The binder covered a patch of the gamma-glutamyl cyclotransferase (AIG2-like) from Kriegella where helices and neighbouring loops present aliphatic, aromatic and charged side chains.

Target sequence: MFTYGSLQEEKIQSALYGRSLKGKKDCLLGYVMLEQKIFDQYPVIRPSLLKTDVICGMVYEISERELLKTDVYEGNSYRRKEVVLQSGKSAWVYAKNTTD

Starting binder, a 94-residue minibinder: SEELRKKILSIIDKVLEKFSDSPEVRKFLKRAKKRAKAAKDPDLFLLQLAVSVVDIEDEKIREALAELLKLLSKIVSNPKVKKVIDRALEYINQ

Predicted structure:
């Protein structure tokens, strides 16, 4: 799982998963952060036409059950997408639906 | 806030009374009440409770958790927390 927002916070990880996650820095190419945040607090990304656009964050290894808990936390504001990170790793990311 | 914590505890007590004849549900709700009392941040407790729907398979406990989340959704003002609770209700009713 690649994350660029609140899922990087230990208090959120402990609340959702009952553990602190050990992650690695990584970047997602061809995405841009929207100026407007959900509830003025939660960042949102969308695909970009520019491969020079980059979102940096953390990649964490989580279980399938932990991924389902993450789906509940992210809600219907995002869709879970499979992407290839700058490192070459495949990861799940939560991003805004491209139709909006 | 301490006002939100008081409302959470009151709602847990209401659900405890409704499911008073189920030992497994009572055990679940008493544990949830203890965690709600001990939580530094009531919003983090609510997030933890909401995602626990993924772990709960016992039908009676699921029914009690659904009732609890339904009532909690009505008193939560934090829009992120409310959205997570509502998503958890959708998950458990599938």

The binder's helix 3 lay across target Lys11, Ala15, Leu16 and the stretch from Arg65 to Tyr73. Its helix 5 reached Val72, Tyr73 and the loops bearing Phe39, Tyr42 and Gly75. All structures and binding outcomes here were computed, not measured. Every mutation was in the binder, made on the best design so far, the parent.

## Trial 1

D55P with Y91Q gave a predicted loss in affinity. Binder Asp55 had formed salt bridges with target Arg65 and Lys69, whereas proline merely rested against Arg65, and Gln91 only grazed target Val72, which tyrosine had covered. Lost charge pairing and proline's strain on a helix are plausible causes.

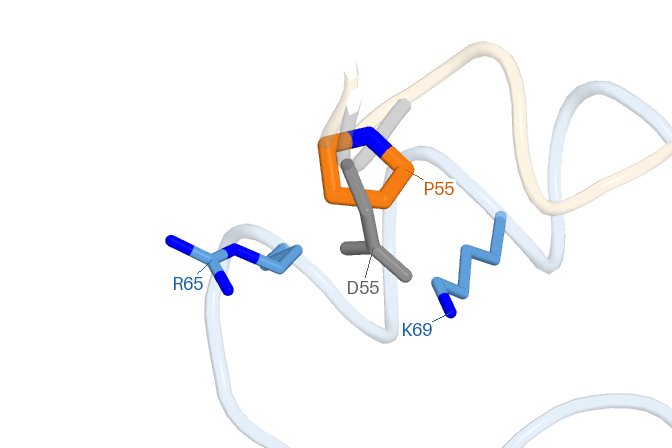
D55P beside Arg65 and Lys69, with the old side chain gray, the new one orange and target residues blue. Each close-up shows one of several predicted models, with close polar atoms joined by dashes; the text goes by what most predictions agree on, which may be fewer bonds.

## Trial 2

Modelling Q48D, V51T and E90Q suggested essentially unchanged binding, so the parent stayed. Binder Asp48 still met target Ala15, and Gln90 remained marginal to target Asn76. Thr51 kept valine's contacts with target Leu16, Lys69 and Val72, probably because it has nearly the same branched shape.

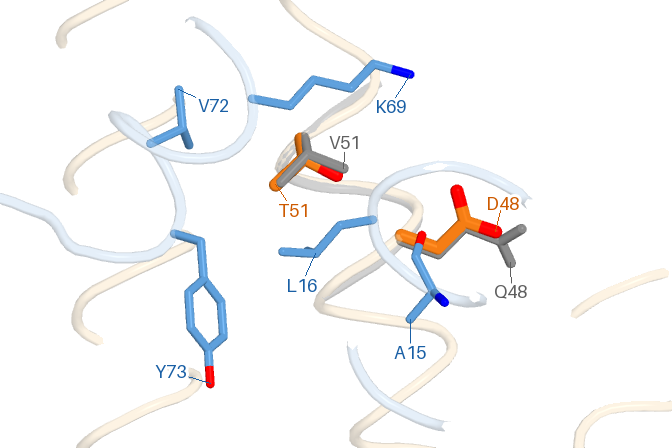
V51T and Q48D with target Ala15, Leu16, Lys69, Val72 and Tyr73.

## Trial 3

The prediction for V54M with E90D was no real change. Binder Met54 held target Leu68 and Lys69 but released Arg65. Asp90 made no lasting contact, and binder Tyr91 left target Val72, so these contacts appeared dispensable.

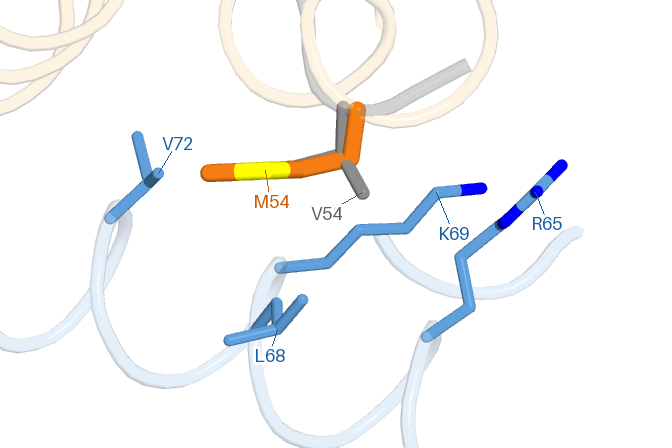
V54M with target Arg65, Leu68, Lys69 and Val72.

## Trial 4

V51L and P79G brought much weaker predicted binding. The larger Leu51 additionally reached target Tyr73, but binder Leu44 lost target Ala15 and binder Val84 lost target Val72, as though leucine had wedged the surfaces apart. Gly79 also gave up most of proline's contact with target Phe39.

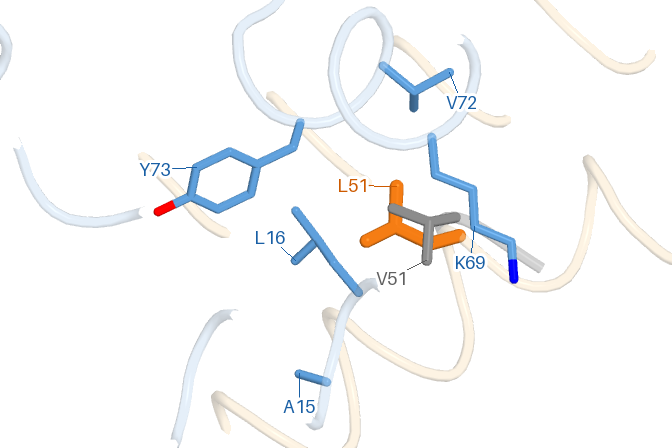
V51L among target Ala15, Leu16, Lys69, Val72 and Tyr73.

## Trial 5

With L44E, Q48V and D55Q, the modelled association was far weaker than the parent's. Binder Leu44 had lain against target Lys11 and Ala15; glutamate only brushed Ala15, although Val48 kept that contact. Neutral Gln55 touched target Arg65 and Lys69 without salt bridges, and helix 5 lost target Phe39. Giving up both hydrophobic contact and charge pairing probably hurt.

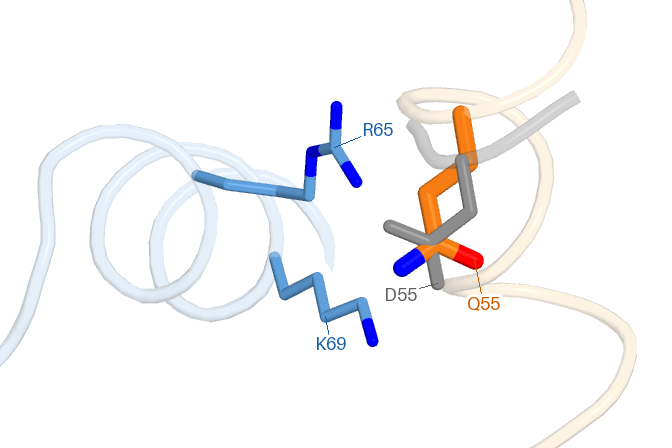
D55Q beside target Arg65 and Lys69.

## Trial 6

V51L, K80R and K83H gave a large predicted loss in affinity. Binder Arg80 added a salt bridge to target Glu74, and His83 hydrogen-bonded to the backbone of target Asn76 in place of lysine's bond to Ser77. Yet Leu51 again reached target Tyr73 while binder Leu44 and Val84 lost the same contacts as before, and Leu47 left Tyr73. The repetition pointed to crowding at position 51.

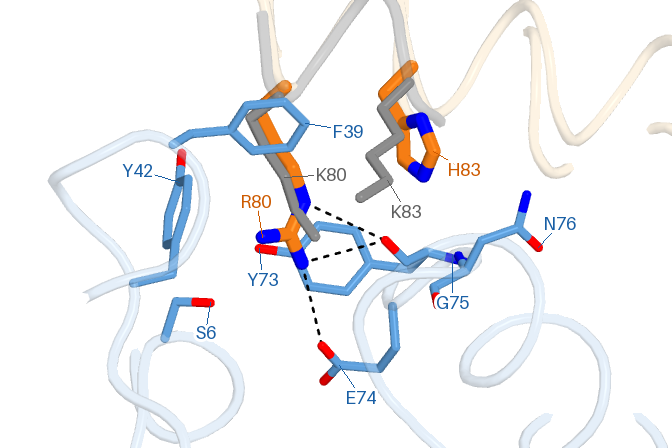
K80R and K83H with target Phe39, Tyr42, Tyr73, Glu74, Gly75 and Asn76.

## Trial 7

Modelling L44E with A88R suggested much poorer binding. No reliable bound arrangement emerged, so contacts could not explain it. Both mutations put charge where nonpolar binder residues had been, Leu44 against target Lys11 and Ala15, and Ala88 just within reach of target Val72.

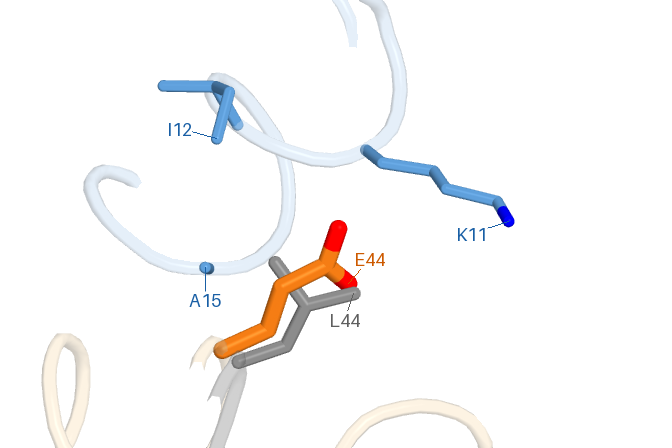
L44E with target Lys11, Ile12 and Ala15.

## Trial 8

The prediction for L47N, V54A and E90D was a large loss. Binder Asn47 still touched target Tyr73, but offered the ring a polar amide in place of leucine. Ala54 kept only target Lys69, and binder Lys80 stopped lying against Tyr73. Since E90D had been tolerated earlier, the reduced hydrophobic surface was the likelier cause.

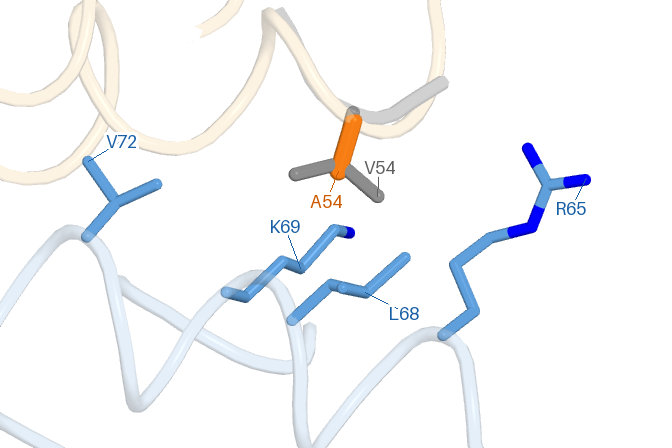
V54A with target Arg65, Leu68, Lys69 and Val72.

## Trial 9

Q48E, P79Q and R87M strengthened predicted binding, and this variant became the parent. Binder Glu48 and Gln79 kept target Ala15 and Phe39, respectively. Met87 covered target Val72 and Gly75 as arginine had and also reached Asn76, to which binder Lys83 gained a hydrogen bond. An uncharged, flexible chain may suit that surface, though no mutation was tested alone.

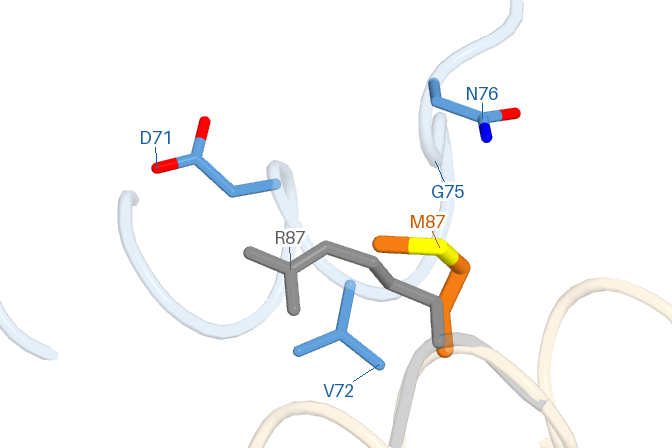
R87M with target Asp71, Val72, Gly75 and Asn76.

## Trial 10

With L44R, D55E and K80R, the modelled association was far weaker than the new parent's. Binder Arg44 touched only target Lys11, a like charge, and both it and Glu48 lost target Ala15. Glu55 paired with target Lys69 but not Arg65, suggesting that aspartate's length mattered. Arg80 again bridged to target Glu74 without rescuing the design.

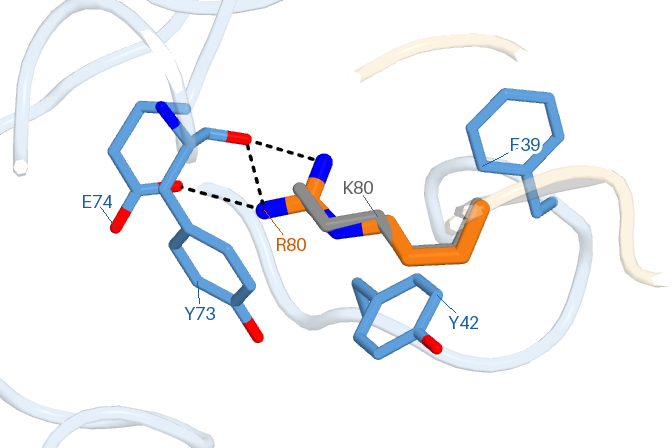
K80R with target Phe39, Tyr42, Tyr73 and Glu74.

## Trial 11

K80L, V84E and M87S gave a steep predicted fall in affinity. Binder Leu80 kept target Phe39 and Tyr42 but lost Tyr73, including a backbone hydrogen bond that leucine's side chain cannot make. Glu84 lost target Val72, while Ser87 bonded to that residue's backbone but abandoned Gly75 and Asn76. Helix 5 had probably surrendered too much close contact.

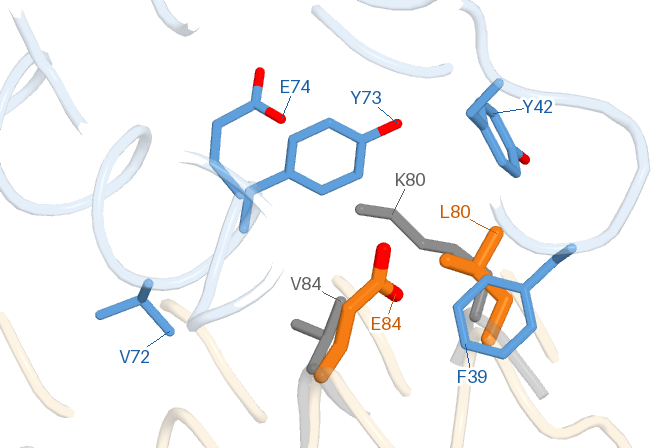
K80L and V84E with target Phe39, Tyr42, Val72, Tyr73 and Glu74.

## Trial 12

Modelling V54Y with Y91I suggested about the same binding, and the parent was retained. Binder Tyr54 added target Val72 to valine's contacts with Leu68 and Lys69, and Ile91 replaced tyrosine against Val72. Binder Lys83 lost its bond to target Asn76. Position 54 apparently had room for a ring.

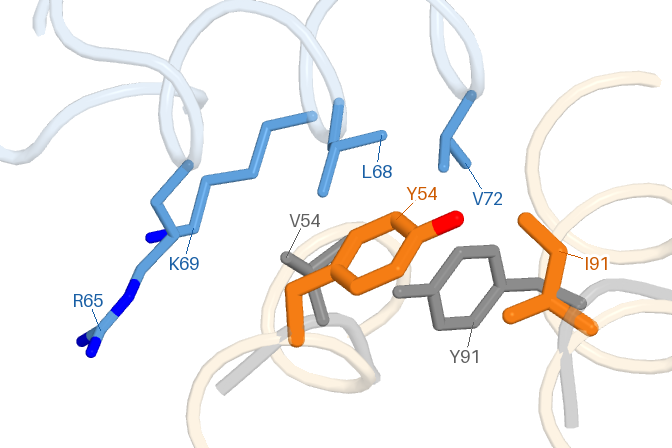
V54Y and Y91I with target Arg65, Leu68, Lys69 and Val72.

## Trial 13

The prediction for E48L with V54N was a large loss. The complex could not be modelled with confidence, leaving no new contacts to interpret. Asparagine may have been a poor partner for target Leu68 and the hydrocarbon stem of Lys69, but leucine opposite target Ala15 could also have been responsible.

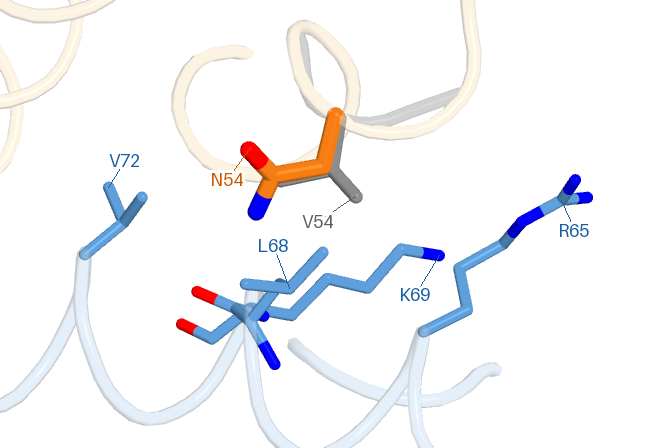
V54N laid onto the parent's pose, with target Arg65, Leu68, Lys69 and Val72.

## Trial 14

I61A and K83A strengthened predicted binding, and both were carried forward. Binder position 61, in helix 4, had no steady target contact before or after. Ala83 kept target Phe39 while shedding lysine's hydrogen bonds to Asn76 and Ser77, and binder Val54 regained target Arg65, a contact the parent lacked. Those bonds were apparently expendable, but the contacts did not clearly explain the gain.

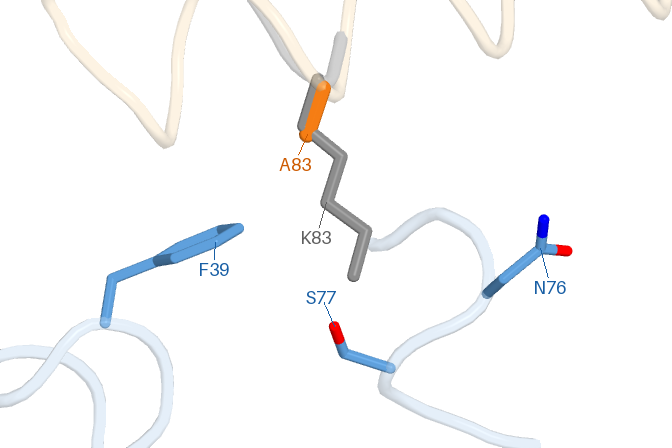
K83A with target Phe39, Asn76 and Ser77.

## Trial 15

With V84K, M87Q and E90N, the modelled association was far weaker than the parent's. Binder Lys84 and Gln87 hydrogen-bonded to the target backbone around Tyr73, but neither kept its predecessor's nonpolar contact with Val72. Asn90 stayed clear of the target. Binder Lys80 traded its Tyr73 backbone bond for one to target Gln41. The new polar bonds seemed poor compensation.

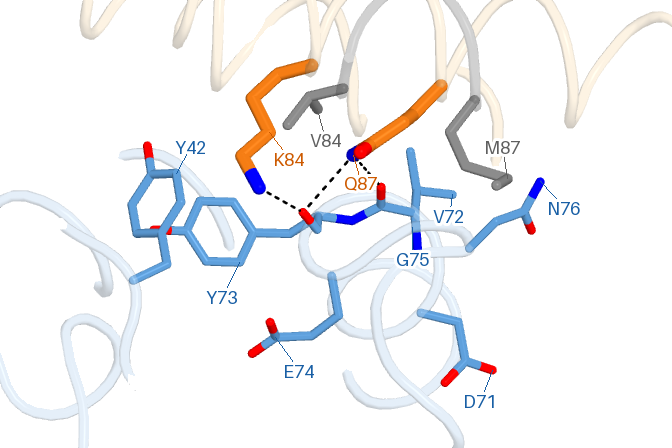
M87Q and V84K with target Val72, Tyr73, Gly75 and Asn76.

## Trial 16

V54L, V84T and M87K gave no appreciable change in predicted affinity and were not kept. Binder Leu54 held target Leu68 and Lys69 but not Arg65, and Tyr91 left target Val72. Thr84 and Lys87 hydrogen-bonded to the target's Tyr73 backbone and Asn76, respectively, while both stayed against Val72. Polarity seemed acceptable here when that contact survived.

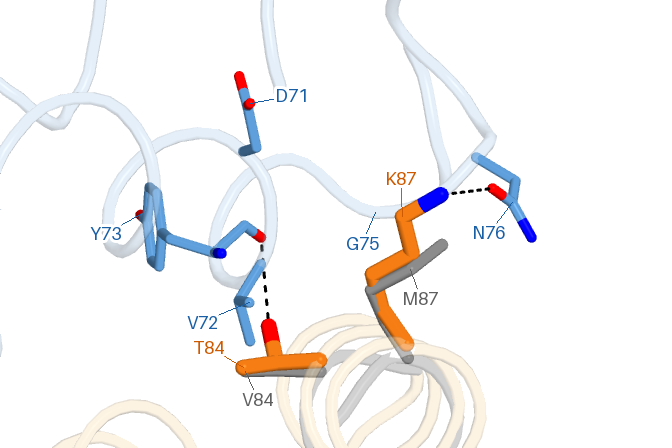
M87K and V84T with target Asp71, Val72, Tyr73, Gly75 and Asn76.

## The final design

The best design came from trial 14. It carried Q48E, I61A, P79Q, K83A and R87M, had a confidently modelled interface, and was predicted to bind better than the start.

Final sequence: SEELRKKILSIIDKVLEKFSDSPEVRKFLKRAKKRAKAAKDPDLFLLELAVSVVDIEDEKAREALAELLKLLSKIVSNQKVKAVIDMALEYINQ

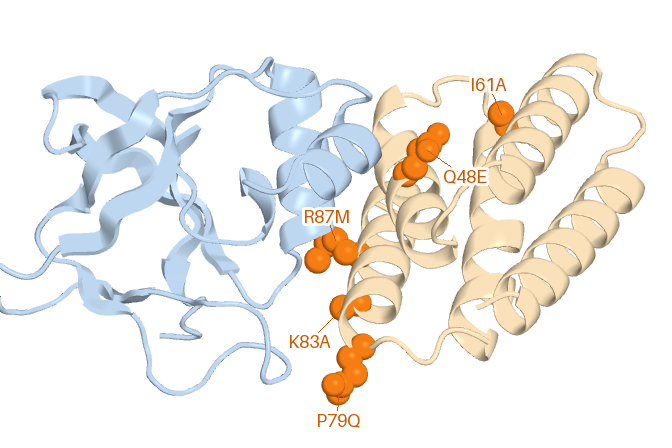
The final complex, with the target pale blue, the binder pale orange and side chains differing from the start as orange spheres.

Because mutations always came in groups, preferences at single positions remain inferences. On binder helix 3, the predictions favored leucine at 44 against target Lys11 and Ala15, leucine at 47 against Tyr73, and Asp55 pairing with both Arg65 and Lys69. Position 51, among target Leu16, Lys69 and Val72, suited a small branched side chain, valine or threonine. Position 54 accepted valine or larger hydrophobic residues against target Leu68, and 48 accepted glutamine or an acid.

On helix 5, they favored Lys80 lying against target Phe39, Tyr42 and Tyr73 and bonding to the Tyr73 backbone. Target Val72 was best covered by valine or threonine at binder 84 and a long chain such as methionine at 87. Alanine sufficed at 83, and positions 90 and 91 seemed less demanding.

The predictions argued against charge at 44 or 84, leucine at 51, alanine or asparagine at 54, and replacing Asp55. Above all, they disfavored extra hydrogen bonds or salt bridges gained at the expense of close nonpolar contact around target Ala15, Val72 and Tyr73.